The target is a DUF1488 family protein from Paraburkholderia.

Target sequence: MQDAFDIADPRDDDRGGYLNFTIHDGTATIPGRISASAMRILMDATNYSPVEVFQANKMRIRSAAYKSRRQNPTLAMVMLGTVDFS

Starting minibinder: MSKLERMLKKILKFLIKMGKEKVAKKMYKNVKKIYKERKKQLERFTPEEIAELLEVEIKEAFEEAGEEKPEDIEKAIKELRKILKEEEKAAA

Backbone model:
Amino acid sequence: MQDAFDIADPRDDDRGGYLNFTIHDGTATIPGRISASAMRILMDATNYSPVEVFQANKMRIRSAAYKSRRQNPTLAMVMLGTVDFS
Amino acid sequence: MSKLERMLKKILKFLIKMGKEKVAKKMYKNVKKIYKERKKQLERFTPEEIAELLEVEIKEAFEEAGEEKPEDIEKAIKELRKILKEEEKAAA
């Protein structure tokens, strides 16, 4: 039943430090954020942009976001760190 | 005291020493709100990830205070990197 839970709209923040994205959880729309350290774990040895890394790893990121959201459904934002991809 | 609280306290003290009290006040307010709302998630972050968050908030605080000078922001970020190394050493 993953068609009710999805991630989209990766946005590189020019202030640095993380990648922003959007979580669709049924009718809810919730902000998501991935730390730069976690993005480096997901990054291949190539010169991918943060947005490209997001798209290339969409299944892993969606799974981590789903688990985090399920564990803490009342939080207004999902913040993913290295612990979520280890 | 959490990693965030320790590192925040140190960088705020440095900002005050720089004469950037307005920046420090805005940073404290913003980070405290984030921590209150997202404590469980932030407690699982590494010191490096905390530093990444604090760097963003330093830049935001300088902007909000109307004191955006690249050399001042660079000094603050350099100090944050020292604080990160101290925190990582203590965790080893």

Nothing here was measured in a lab: all structures and binding effects are computational predictions.

With Arg44Tyr + Glu49Asp in the binder, predicted affinity fell sharply, and the starting design remained the baseline. Arg44, on the binder's second helix, had formed a salt bridge with the target's Asp84. Glu49, on the third, had hydrogen-bonded to the target's Ser35 and Thr82 backbone. Tyrosine lacks arginine's charge and aspartate has less reach than glutamate, so either could have hurt, but no reliable pose emerged to show how.

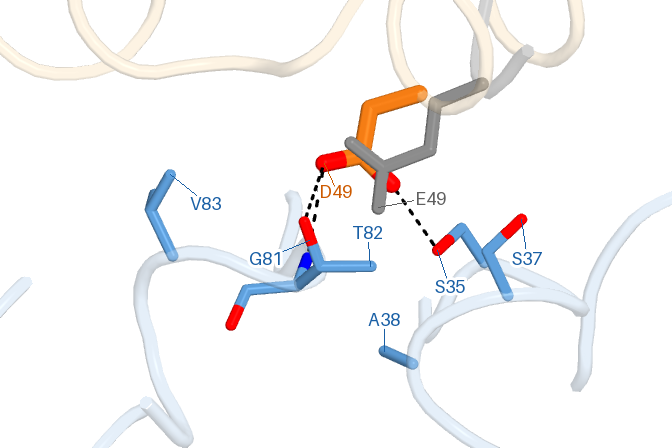
Glu49Asp near the target's Ser35, Ser37 and Thr82, with the old side chain gray, the new one orange and target residues blue. Each close-up shows one of several predicted models, with close polar atoms joined by dashes; some don't hold up in repeat predictions, and the text doesn't count them.

The call for Glu55Gln + Glu60Lys was that predicted binding went up, and both mutations entered the baseline. Position 55, on the third helix, had made no lasting contact, but as glutamine it hydrogen-bonded to the backbone of Arg15 in a target loop. Lys60 still leaned on Arg15, though a salt bridge had become a meeting of positive charges. The new hydrogen bond may have outweighed that repulsion.

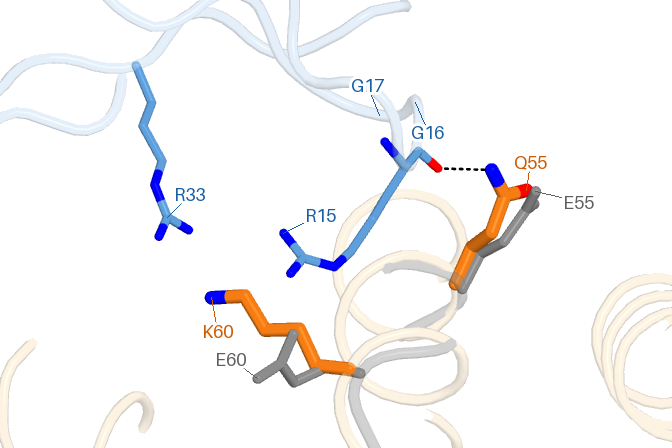
Glu55Gln and Glu60Lys beside the target's Arg15, Gly16, Gly17 and Arg33.

The Arg38Val + Lys59Asp variant was predicted to bind far less tightly than the baseline and was dropped. Arg38, on the second helix, had rested on the target's Met77 and Met79, while Lys59 had lain against Arg15 and hydrogen-bonded to its backbone. Both replacements were shorter and removed a positive charge. Without a dependable model of the complex, the cause stayed unclear.

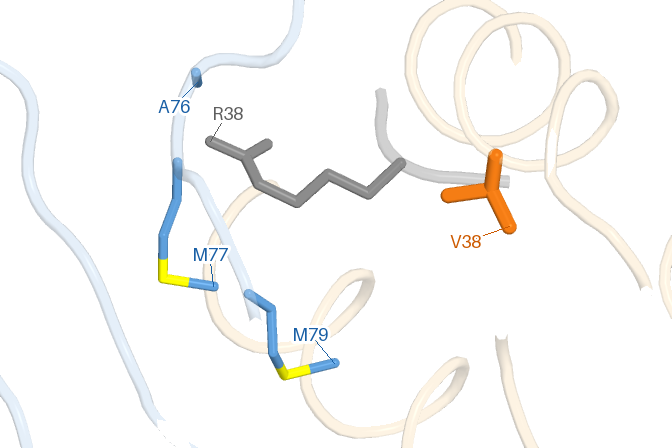
Arg38Val next to the target's Ala76, Met77 and Met79.

Given Arg38Asn + Lys60Glu, affinity was expected to rise greatly, and this became the baseline. Asn38 kept the target's Met79 but let go of Met77, and the binder's nearby Gln41 picked up contact with Val78. Glu60 recovered its salt bridge with Arg15, while the binder's Glu63 lost its own. Relief of charge repulsion and a better seat for Gln41 were both plausible contributors.

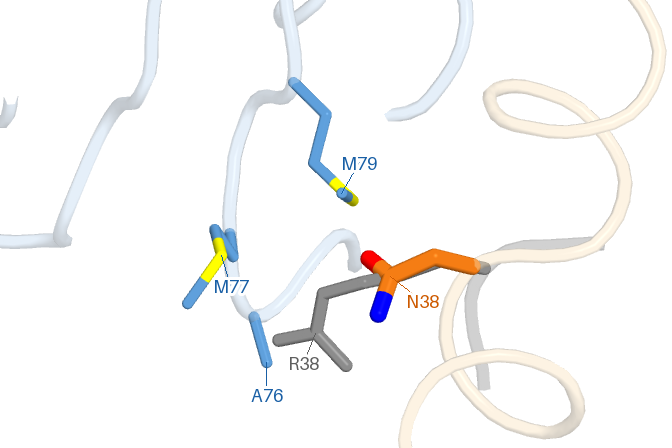
Arg38Asn alongside the target's Ala76, Met77 and Met79.

For Glu52Asp + Gln55Leu, the call was a steep drop in predicted binding, so the baseline stood. Glu52 had anchored the third helix, hydrogen-bonding to the backbone of the target's Ala36 and Ser37 and to the Ser37 side chain, and forming a salt bridge with Arg40. Aspartate kept the charge but only grazed these residues, suggesting that length mattered. Leu55, with no polar group on its side chain, lost the bond to Arg15.

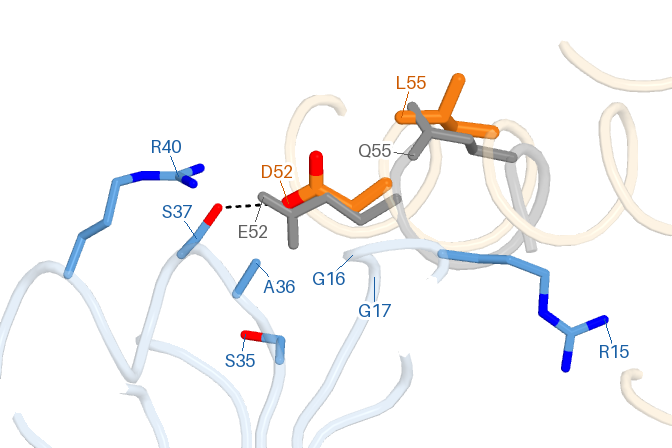
Glu52Asp and Gln55Leu with the target's Arg15, Ala36, Ser37 and Arg40.

The Glu52Ser + Gln55Thr variant also bound far less tightly in the prediction and was set aside. Ser52 only brushed the target's Gly16 and Gly17, and Thr55 hardly reached Arg15. Both could form hydrogen bonds, but were apparently too short to reach the old partners. On the second helix, Ile34 gained contact with the target's Met79, while Gln41 lost its hold on Met77 and Val78.

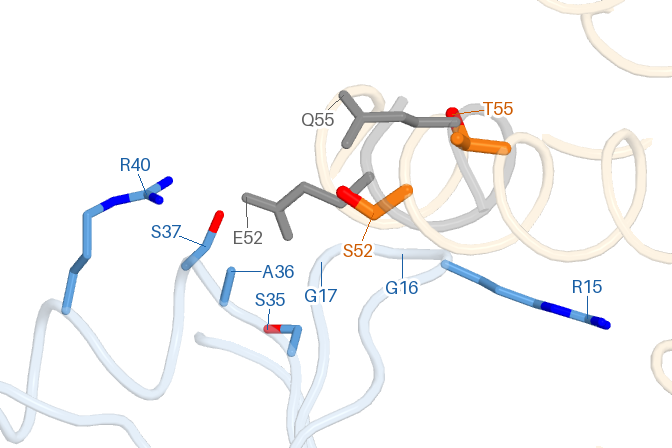
Glu52Ser and Gln55Thr near the target's Arg15, Gly16, Gly17 and Ser37.

With Gln41Ile + Leu42Tyr, computed affinity decreased greatly, leaving the baseline unchanged. Gln41 had nestled against the target's Leu75, Val78 and Met79 and hydrogen-bonded to the backbone of Met77 and Met79. Isoleucine retained only Leu75, whereas Tyr42 sat on Met79 as leucine had. This pointed toward position 41: even among greasy side chains, the backbone at a strand's edge can call for a polar partner.

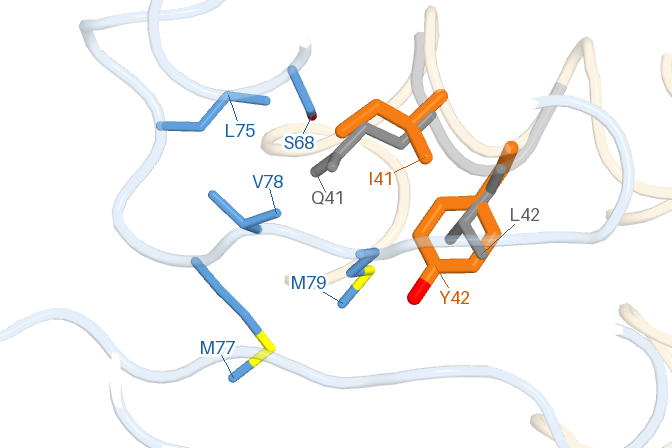
Gln41Ile and Leu42Tyr against the target's Leu75, Met77, Val78 and Met79.

The call on Arg44Phe + Glu48Asp was that predicted binding went down, and neither was kept. Phe44 preserved contact with the target's Val83 but could not pair with Asp84. Asp48, on the third helix, lost the salt bridge with Arg40 and merely skimmed Ser37. The binder's Glu63 regained its bridge to Arg15, which seemingly did not make up for those losses.

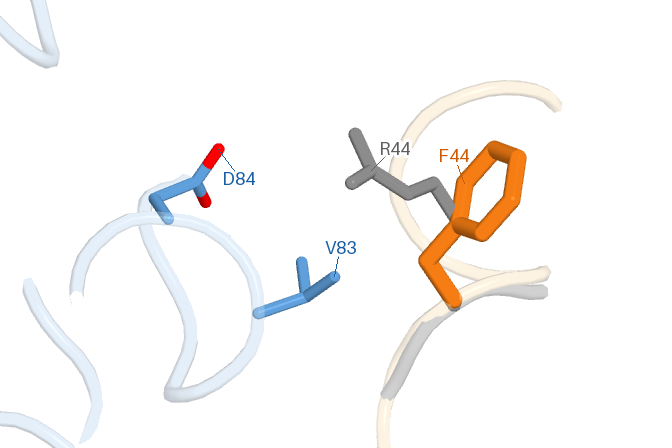
Arg44Phe beside the target's Val83 and Asp84.

The Gln41Val + Phe45Ile variant was modelled as a much weaker binder than the baseline and was discarded. Phe45, in the loop between the second and third helices, had covered the target's Met79, Leu80 and Gly81. No trustworthy pose was found, but isoleucine offers less flat surface than an aromatic ring, and valine cannot supply glutamine's side-chain hydrogen bonds.

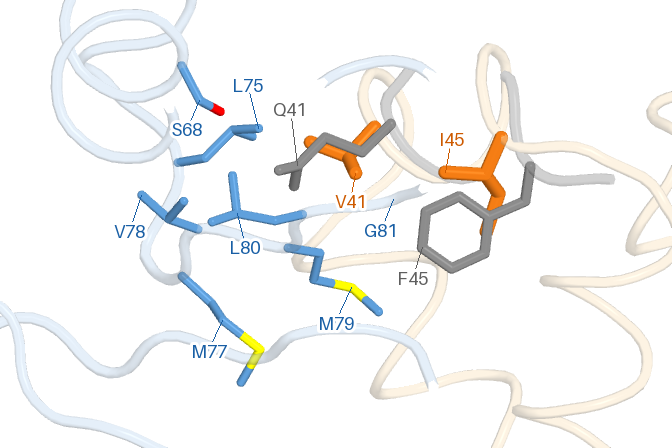
Gln41Val and Phe45Ile along the target's Met77, Val78, Met79, Leu80 and Gly81.

Under Gln41Ile + Phe45Ser, affinity was again expected to fall a long way, and the baseline held. The complex could not be placed with confidence. Serine removed the ring that had lain over the target's Met79 to Gly81, but Ile41 had already appeared in a poor variant, so the separate cost of losing Phe45 remained unknown.

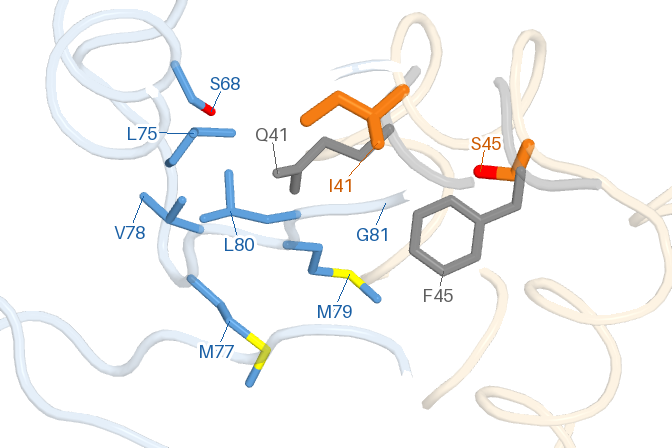
Gln41Ile and Phe45Ser near the target's Leu75, Met79, Leu80 and Gly81.

For Asn38His + Val56His, predicted binding was down, and the pair was not adopted. His56 kept valine's contacts with the target's Arg15 and Tyr18 and added hydrogen bonds to Asp13 and Tyr18. His38 reached Met77 as well as Met79, and the binder's Glu63 bridged to Arg15. However, Gln41 lost Leu75, Val78 and its bond to the Met77 backbone. The ring at 38 may have crowded it, costing more than the new contacts returned.

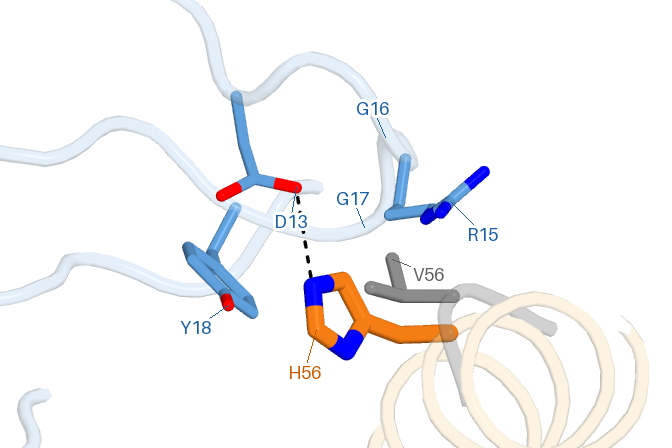
Val56His with the target's Asp13, Arg15 and Tyr18.

The Glu52Asp + Val56Met variant was predicted to bind much less tightly than the baseline and went no further. Met56 touched the target's Arg15 and Tyr18 just as valine had, but Asp52 made only glancing contact with Gly17 and Ala36, and Gln55 lost its bond to Arg15. Asp52 had now fared badly with different partners, strengthening the case for glutamate's reach.

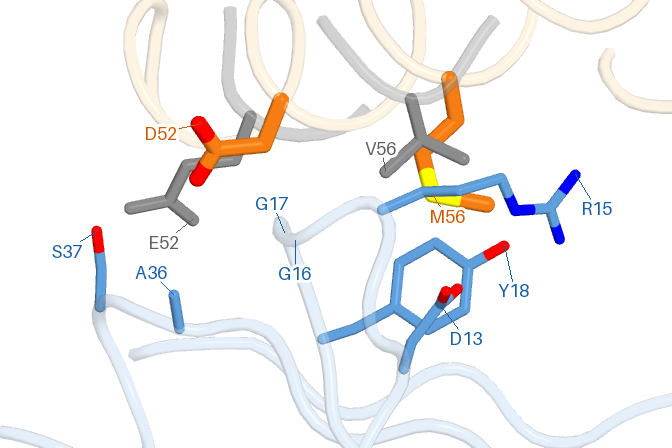
Glu52Asp and Val56Met near the target's Arg15, Gly17, Tyr18 and Ala36.

With Leu53Asn + Glu60Val, predicted affinity increased, and both were carried into the baseline. Leu53, on the third helix, had scarcely met the target's Met79. Asparagine instead settled against Tyr18 and hydrogen-bonded to Arg33, so a polar amide seemed to suit this spot. Val60 traded a salt bridge for simple contact with Arg15, and the binder's Glu63 took over the charge pairing, perhaps making glutamate at 60 dispensable.

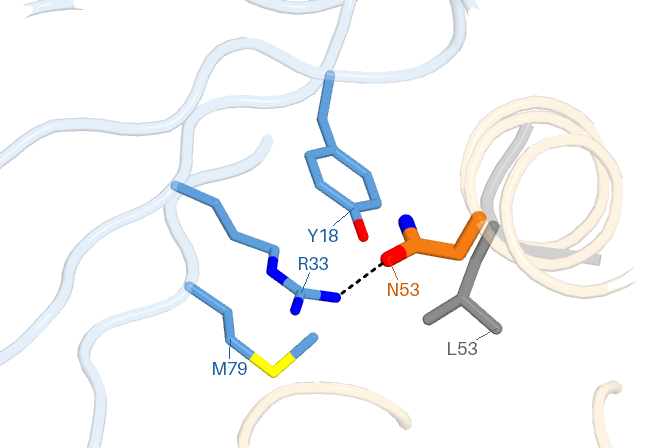
Leu53Asn among the target's Tyr18, Arg33 and Met79.

The call for Arg44Ser + Val56Phe was a large fall in predicted binding, so the baseline stayed. Ser44 lost the target's Asp84 and nearly lost Val83. Phe56 still met Arg15 and Tyr18, but its neighbors loosened: Glu52 no longer packed against Ser37, Asn53 left Tyr18, and Gln55 lost its bond to Arg15. The bulky ring may have nudged the third helix out of place.

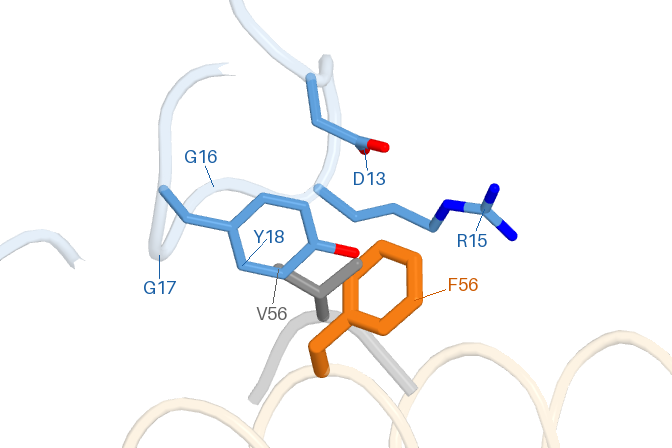
Val56Phe beside the target's Arg15, Gly17 and Tyr18.

The Asn38Phe + Arg44Trp variant was computed to bind less tightly than the baseline and was not retained. Phe38 spread across the target's Leu75, Met77 and Met79, while Gln41 lost the same contacts as it had beside His38, again suggesting competition for space. Trp44 lay on Val83 but gave up the salt bridge with Asp84.

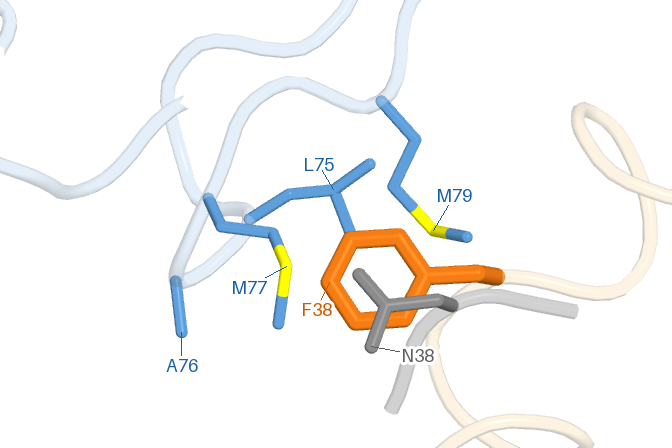
Asn38Phe against the target's Leu75, Met77 and Met79.

Given Glu49Ala + Glu52Leu, affinity was expected to drop steeply, and the variant was rejected. No reliable pose emerged. These glutamates had hydrogen-bonded to the target's Ser35, Ala36, Ser37 and Thr82 and paired with Arg40. Nonpolar side chains could do none of that, which probably explained the loss.

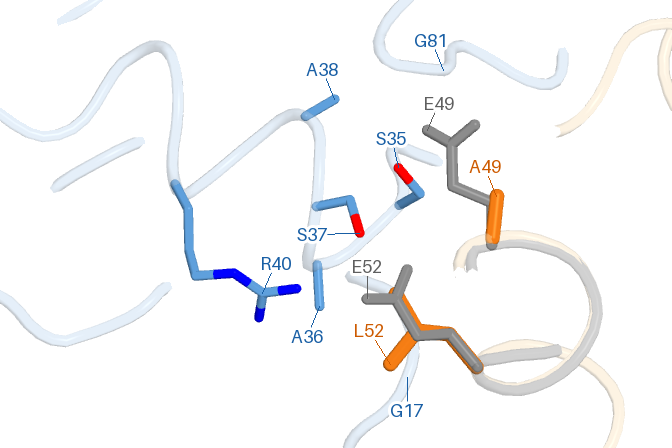
Glu49Ala and Glu52Leu, laid onto the earlier design's pose, near the target's Ser35, Ala36, Ser37 and Arg40.

The best design overall carried Arg38Asn + Leu53Asn + Glu55Gln + Glu60Val. It was predicted to bind far better than the starting design, with a confidently modelled interface.

Final sequence: MSKLERMLKKILKFLIKMGKEKVAKKMYKNVKKIYKENKKQLERFTPEEIAENLQVEIKVAFEEAGEEKPEDIEKAIKELRKILKEEEKAAA

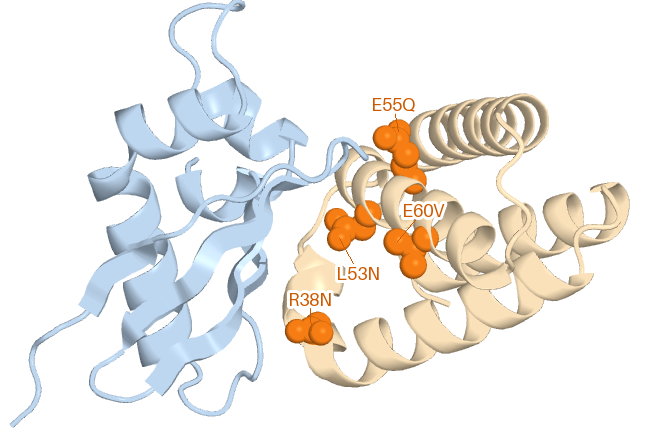
The whole final complex, with the target pale blue, the binder pale orange and side chains that differ from the start as orange spheres.

Mutations always came in pairs, so the lessons for single positions are inferences. At the center, the predictions favor full-length glutamates at binder positions 49 and 52, reaching the target's Ser35 to Ser37, Thr82 and Arg40. Along the strand containing Met79, they favor Gln41 for backbone hydrogen bonds, Leu42 and Phe45 for nonpolar cover, and a compact Asn38 that leaves Gln41 room. Arg44 and Glu48 supply opposite charges for the target's Asp84 and Arg40.

Around the target's Arg15, Tyr18 and Arg33, the predictions favor amides at binder positions 53 and 55, a small Val56, Lys59 against the Arg15 backbone, and an acidic partner for Arg15 at 60 or 63. They argue against shortening the glutamates at 48, 49 and 52, making position 41 nonpolar, removing the charge at 44, and putting bulky rings at 38 or 56, even when those rings add contacts of their own.